# Tuning a nanobody against a DNA repair methyltransferase

The target is methylated-DNA--[protein]-cysteine S-methyltransferase, or one domain of it: MKLEGTDFQIKVWNELNKIPSGETKTYKEIAKILGNPKAARAVANACGKNPYPITIPCHRVIRSDGGLGGYSGEGGVEKKRQLLESEKNN

The starting nanobody: QVQLVESGGGSVQPGESLRLSCQASGRTFILNSMAWYRQAPGKQRELVARINNEGTPLYGDSAWGRFTISRDNTRNTVYLQMTSLNVEDTAVYYCNGIYIDFSNGLEVDEYWGRGTQVTVSS

The site has two patches. The nanobody's CDR2 loop meets target residues Ser21, Ile54, Arg60, Lys79 and Glu87. CDR3 runs along the target's N-terminus, the helix bearing Ile10, Trp13, Asn14 and Asn17, and the loop from Tyr52 to Ile56.

All structures and binding effects here are computed, not measured. Numbering is sequential along each chain, without an antibody scheme. Every mutation is in the nanobody, and each variant is compared with the baseline, the best design so far.

## 1. What do three aromatic substitutions do?

We mutate arginine 50 to tyrosine, asparagine 52 to tyrosine and phenylalanine 102 to histidine. Arg50 grazes the target, Asn52 rests on its Ile54, and Phe102 on its Asn14, Asn17 and Ile56.

Prediction: Computed binding goes down. No reliable pose emerges, so the cause is unclear.

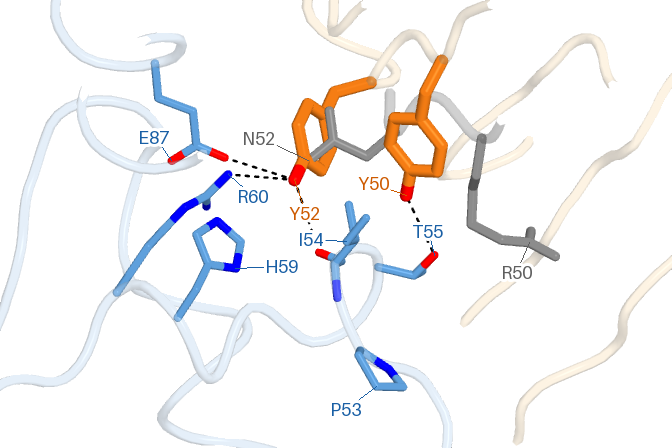
Tyrosines at 50 and 52 near target Pro53, Ile54 and Thr55, with old side chains gray, new ones orange and target residues blue. Each close-up shows one of several predicted models, with close polar atoms joined by dashes; a bond that most other predictions lack is treated as absent in the text.

## 2. What about polar or small residues at 58 and 59?

Leucine 58 to glutamine comes with tyrosine 59 to glycine. Leu58 packs against target Ile54 and Lys79, which Tyr59 only brushes.

Prediction: The pair is predicted to weaken binding. The pose is uncertain, though losing leucine's nonpolar contact may contribute.

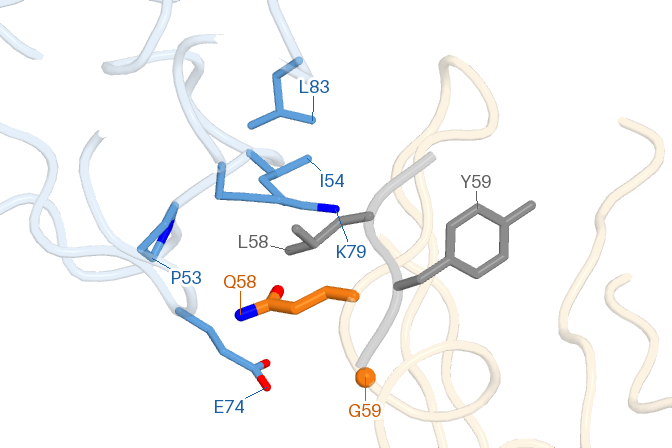
Gln58 and Gly59 near target Ile54 and Lys79.

## 3. What happens with one change in each loop?

The mutations are asparagine 52 to serine and glutamate 107 to tyrosine. The originals contact target Ile54 and Lys2, respectively.

Prediction: This variant is predicted to improve binding and becomes the baseline. Ser52 hardly reaches Ile54, while Tyr107 covers both Met1 and Lys2. The broader contact may help, but neither mutation is tested alone.

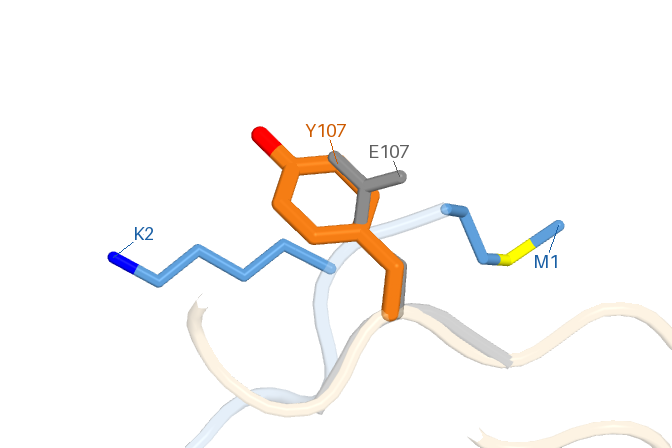
Glutamate 107 to tyrosine, beside target Met1 and Lys2.

## 4. How do more hydrophobic residues fare at 56 and 106?

We change threonine 56 to valine and leucine 106 to tryptophan. Thr56 hydrogen-bonds to target Glu87, and Leu106 touches target Leu3, Ile10 and Trp13.

Prediction: The changes are expected to reduce affinity. Valine has no hydroxyl to offer Glu87, a plausible cost. Trp106 trades the Trp13 contact for Asn14.

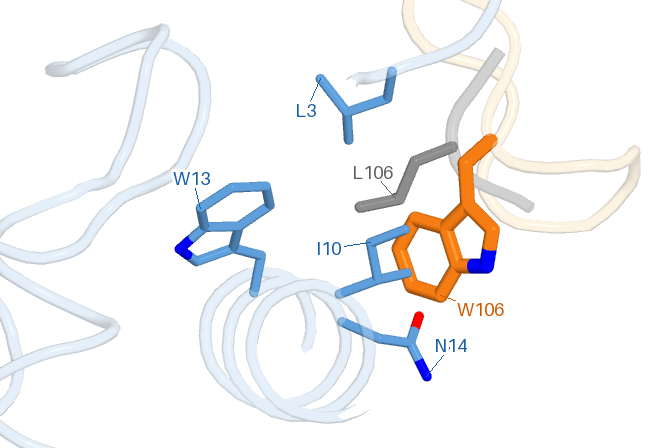
Leucine 106 to tryptophan, among target Leu3, Ile10, Trp13 and Asn14.

## 5. What about new rings at 59 and 106?

Tyrosine 59 to tryptophan joins leucine 106 to histidine. Tyr59 skims target Lys79, while Leu106 both packs against target Leu3 and forms a backbone hydrogen bond with it.

Prediction: Computed binding is about level, and the baseline stays. Trp59 makes no steady contact. His106 keeps the backbone bond but packs only against Ile10. The nanobody's Phe102 picks up target Leu3 and Trp13, perhaps compensating.

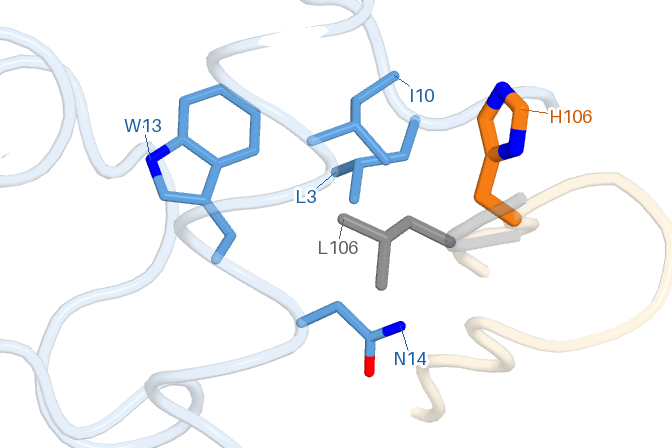
Leucine 106 to histidine, near target Leu3, Ile10 and Trp13.

## 6. Does swapping two isoleucines matter?

We try isoleucine 30 to threonine and isoleucine 100 to leucine. Ile30 has no lasting target contact, and Ile100 sits on target Thr55 and Ile56.

Prediction: Affinity is expected to stay much the same, so neither is kept. Thr30 remains uninvolved, and leucine, similar in size and chemistry to isoleucine, retains both contacts.

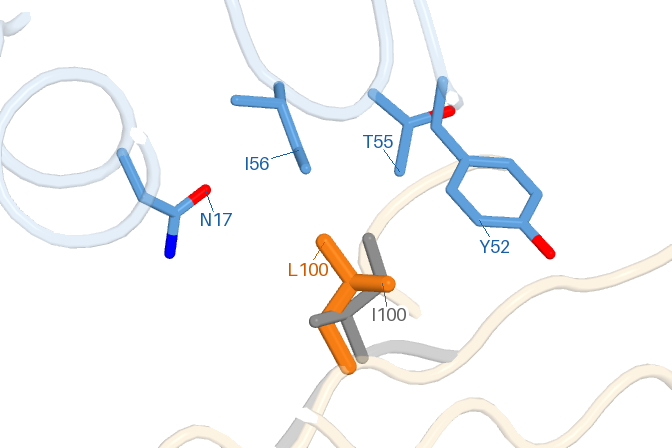
Isoleucine 100 to leucine, beside target Thr55 and Ile56.

## 7. What happens at the edge of CDR2?

Proline 57 to valine accompanies tyrosine 59 to arginine. The old residues lightly touch target Leu83 and Lys79, respectively.

Prediction: The pair is predicted to stabilize the complex, giving a new baseline. Val57 still only grazes Leu83, while the Arg59 backbone hydrogen-bonds to Lys79. Replacing the rigid proline may let the loop settle differently.

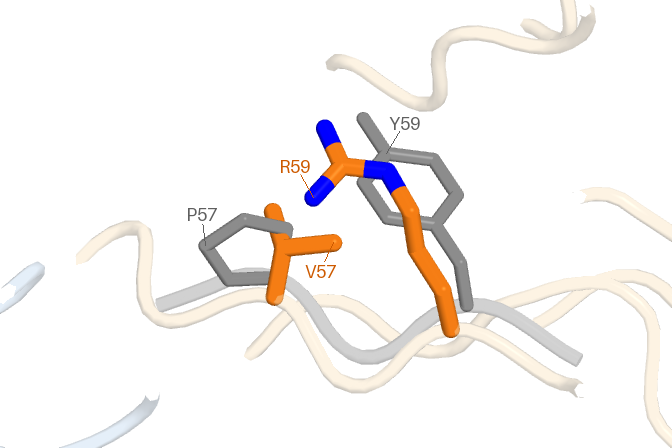
Proline 57 to valine and tyrosine 59 to arginine, with no target residue close enough to draw.

## 8. What do three nonpolar replacements do?

This variant has threonine 56 to valine, leucine 58 to phenylalanine and phenylalanine 102 to leucine. On the target, Thr56 bonds to Glu87, Leu58 meets Ile54 and Lys79, and Phe102 meets Asn14, Asn17 and Ile56.

Prediction: Computed binding goes down sharply. Phe58 adds Leu83, but Leu102 loses Ile56 and the Glu87 hydrogen bond disappears again. That bond is a recurring suspect, though not isolated.

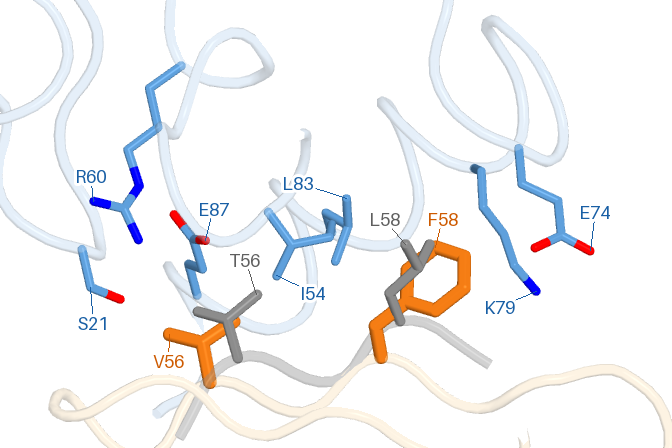
Val56 and Phe58 near target Ile54, Lys79, Leu83 and Glu87.

## 9. How does CDR1 respond to larger residues?

We mutate asparagine 32 to tyrosine and serine 33 to threonine. Asn32 brushes target Thr55, while Ser33 hydrogen-bonds to it and packs against it.

Prediction: The variant is predicted to impair binding. Tyr32 finds no steady partner, and Thr33 keeps the bond but loses the packing. CDR3 contacts also shift, suggesting that the added bulk alters the fit.

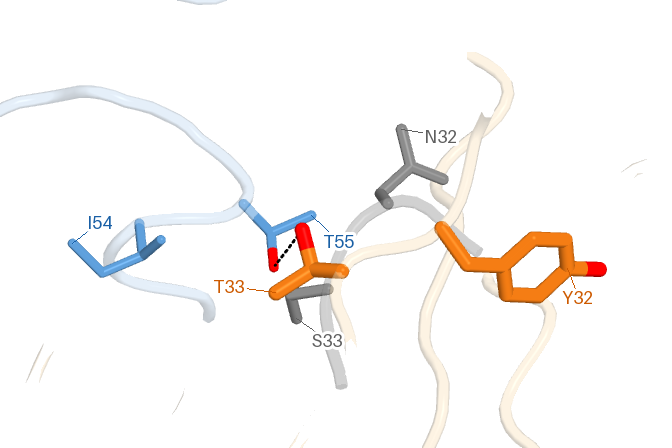
Tyr32 and Thr33 near target Ile54 and Thr55.

## 10. What about acids at 54 and 107?

Glutamate 54 to aspartate comes with tyrosine 107 to glutamate. Glu54 forms a salt bridge with target Arg60 and a hydrogen bond to the target's Ser21 backbone. Tyr107 covers target Met1 and Lys2.

Prediction: Little change in affinity is expected, and the baseline stands. Asp54 keeps the salt bridge but loses the Ser21 bond and sits near negatively charged Glu87. Glu107 loses Met1. A new bond from the nanobody's Thr56 to Arg60 may offset these costs.

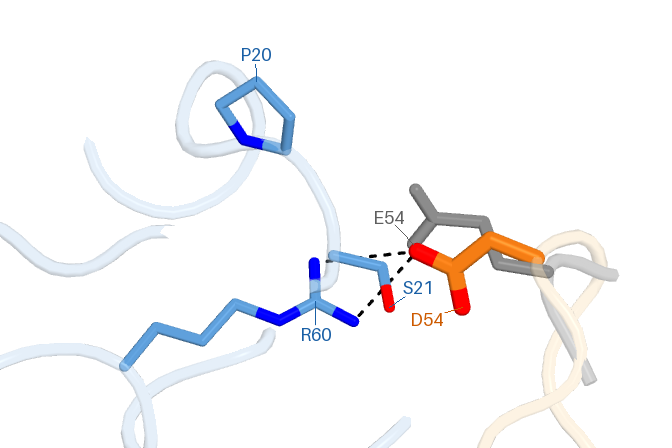
Glutamate 54 to aspartate, near target Ser21 and Arg60.

## 11. What if the acid moves from 54 to 56?

The mutations are glutamate 54 to tryptophan and threonine 56 to glutamate. The originals pair with target Arg60 and Glu87, respectively.

Prediction: This is predicted to destabilize the complex severely. There is no dependable pose, but tryptophan cannot form the salt bridge, and Glu56 could repel Glu87.

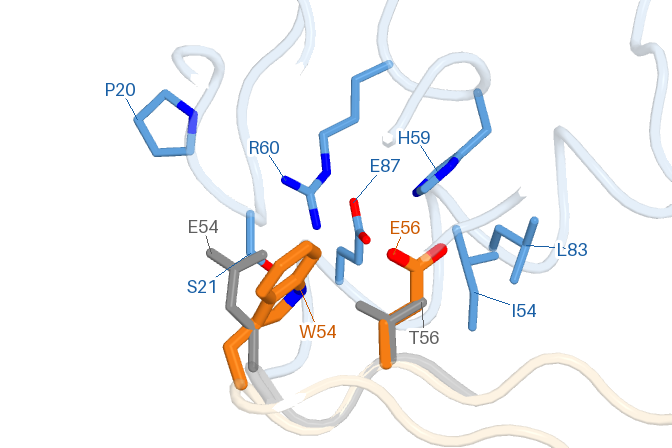
Trp54 and Glu56 overlaid on the baseline pose, near target Ser21, Arg60 and Glu87.

## 12. What does extra bulk do at 55 and 100?

We change glycine 55 to methionine and isoleucine 100 to tyrosine. Gly55 just reaches target Asn90, and Ile100 lies against target Thr55 and Ile56.

Prediction: The pair is expected to reduce affinity. Tyr100 adds hydrogen bonds to Asn17 and the Thr55 backbone, while Met55 makes no steady contact. The contacts leave the loss unexplained, though the loop may need glycine's flexibility.

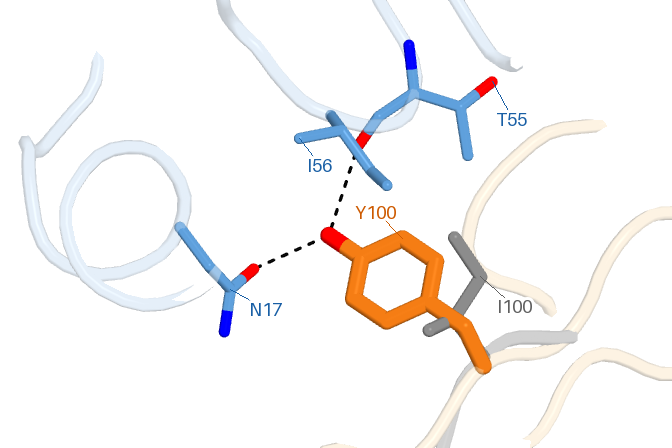
Isoleucine 100 to tyrosine, beside target Asn17, Thr55 and Ile56.

## 13. What if an acid and a ring trade places?

Glutamate 54 to phenylalanine joins phenylalanine 102 to glutamate. Glu54 engages target Ser21 and Arg60, and Phe102 target Asn14, Asn17 and Ile56.

Prediction: Computed binding falls steeply. Phe54 only packs against Ser21, and Glu102 contacts only Asn17, with a hydrogen bond. The lost salt bridge and ring packing probably both matter.

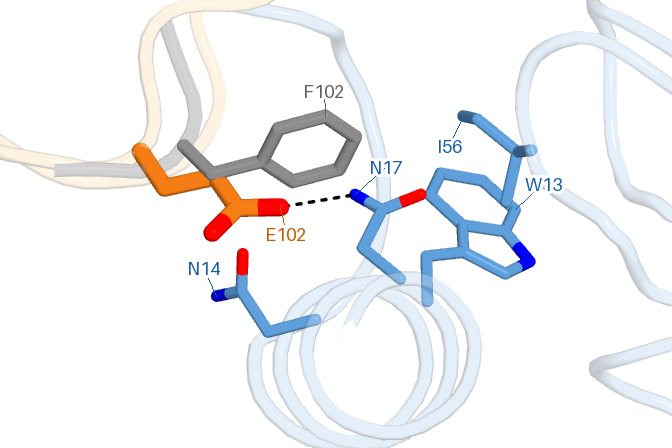
Phenylalanine 102 to glutamate, near target Asn14, Asn17 and Ile56.

## 14. How do changes at three contact positions combine?

We try threonine 56 to asparagine, phenylalanine 102 to tyrosine and leucine 106 to glycine. Thr56 bonds to target Glu87, while Phe102 and Leu106 line the helix around target Asn14.

Prediction: Computed binding holds roughly steady, so the baseline remains. Asn56 hydrogen-bonds to both Glu87 and His59, and Tyr102 packs against Trp13, Asn14 and Asn17. Gly106 retains only its backbone bond to Leu3, suggesting that a side chain there is dispensable in this combination.

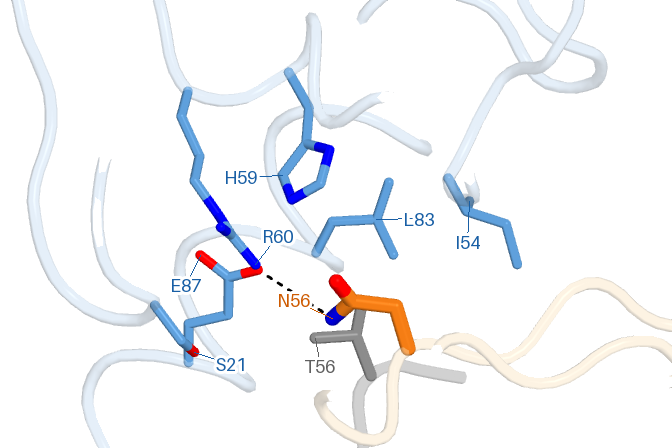
Threonine 56 to asparagine, near target His59 and Glu87.

## 15. What about polar residues at 55 and 108?

Glycine 55 to serine accompanies valine 108 to glutamate. Gly55 skims target Asn90. Val108 nestles against target Leu3 and Tyr52 and pairs with the target's Met1 backbone.

Prediction: The variant is predicted to weaken binding greatly and has no reliable pose. A charge on that nonpolar patch is a likely problem, though losing glycine may contribute.

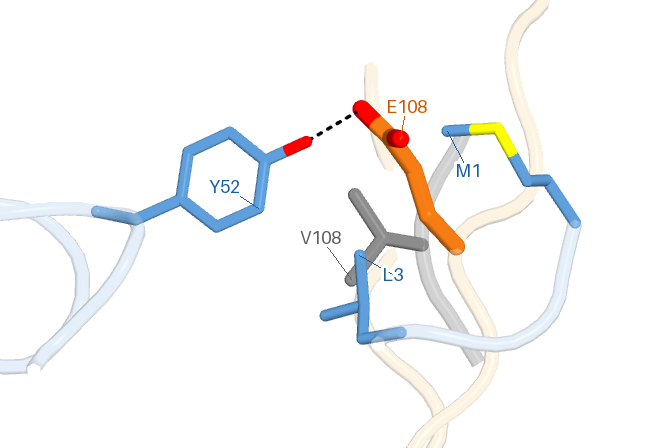
Valine 108 to glutamate, near target Met1, Leu3 and Tyr52.

## 16. What if two starting residues return?

We revert valine 57 to proline and tyrosine 107 to glutamate. Val57 grazes target Leu83, and Tyr107 covers target Met1 and Lys2.

Prediction: Computed binding goes down. Pro57 brushes Leu83 and Ser86, and Glu107 loses Met1. Since variant 10 tolerates Glu107, proline is the likelier cause, although the accompanying mutations differ.

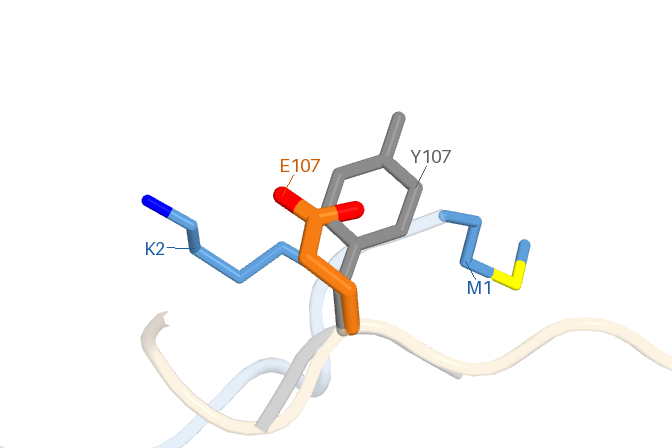
Tyrosine 107 to glutamate, beside target Met1 and Lys2.

## 17. How do three familiar residues behave together?

The mutations are arginine 59 to tryptophan, isoleucine 100 to leucine and leucine 106 to histidine. On the target, Arg59's backbone bonds to Lys79, Ile100 meets Thr55 and Ile56, and Leu106 meets Leu3, Ile10, Trp13 and Asn14.

Prediction: The trio is expected to enhance affinity and becomes the baseline. Trp59 loses the Lys79 bond, Leu100 keeps its contacts, and His106 packs only against Ile10. The nanobody's Phe102 exchanges Ile56 for Leu3 and Trp13, and its Asp109 bonds to the Met1 backbone. These residues appear in the neutral variants 5 and 6, so the gain probably depends on context.

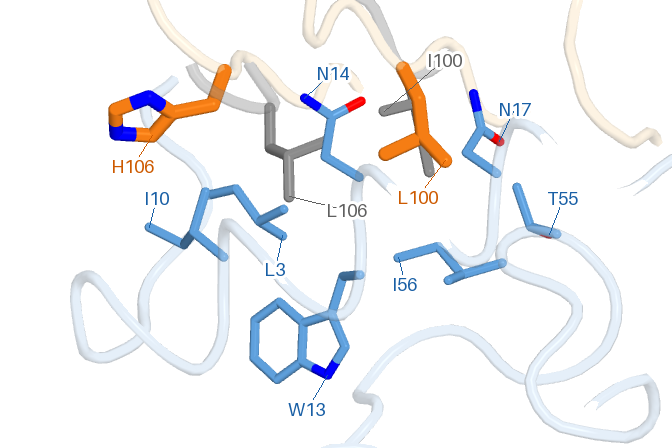
Leu100 and His106 near target Leu3, Ile10, Trp13, Thr55 and Ile56.

## 18. What do lysine at 57 and leucine at 106 do?

We change valine 57 to lysine and histidine 106 to leucine. Val57 lightly touches target Leu83, and His106 rests on target Ile10.

Prediction: The pair is predicted to impair binding. Lys57 adds no contact. Leu106 trades Ile10 for Leu3 and Trp13, while Phe102 loses Leu3 and Asp109 loses its Met1 bond. Histidine may suit its neighbors better, though lysine could share the blame.

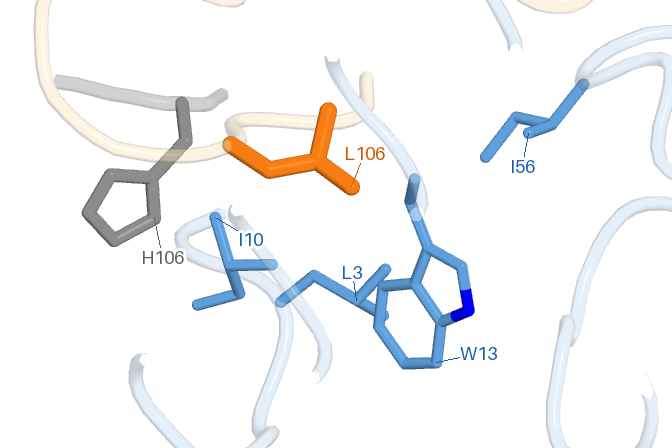
Histidine 106 to leucine, near target Leu3, Ile10 and Trp13.

## What the target wants

The best design is variant 17: QVQLVESGGGSVQPGESLRLSCQASGRTFILNSMAWYRQAPGKQRELVARISNEGTVLWGDSAWGRFTISRDNTRNTVYLQMTSLNVEDTAVYYCNGIYLDFSNGHYVDEYWGRGTQVTVSS

It carries Ser52, Val57, Trp59, Leu100, His106 and Tyr107. It is predicted to bind far better than the start, with moderate confidence in the modelled interface.

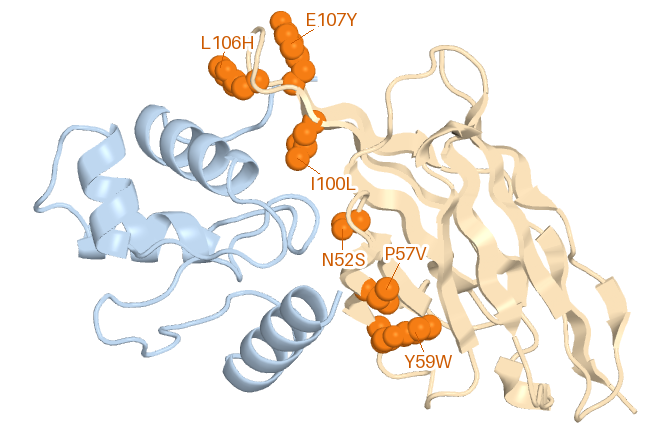
The final complex, with the target pale blue, the nanobody pale orange and the changed side chains as orange spheres.

In CDR2, the predictions favor an acid at 54 for target Arg60, a neutral hydrogen-bond donor at 56 for target Glu87, and leucine at 58 against target Ile54 and Lys79. In CDR1, they favor a small serine at 33 beside target Thr55.

In CDR3, they favor aliphatic residues at 98, 100 and 108 against the target's Tyr52 to Ile56 loop, and phenylalanine or tyrosine at 102 along its helix. The backbone at 106 and 108 pairs with the target's N-terminus, and the side chain at 106 has more latitude.

Since the mutations come in groups, the cautions are inferences: avoid aromatics at 54, replacing Gly55, valine or glutamate at 56, proline at 57, and acids at 102 or 108.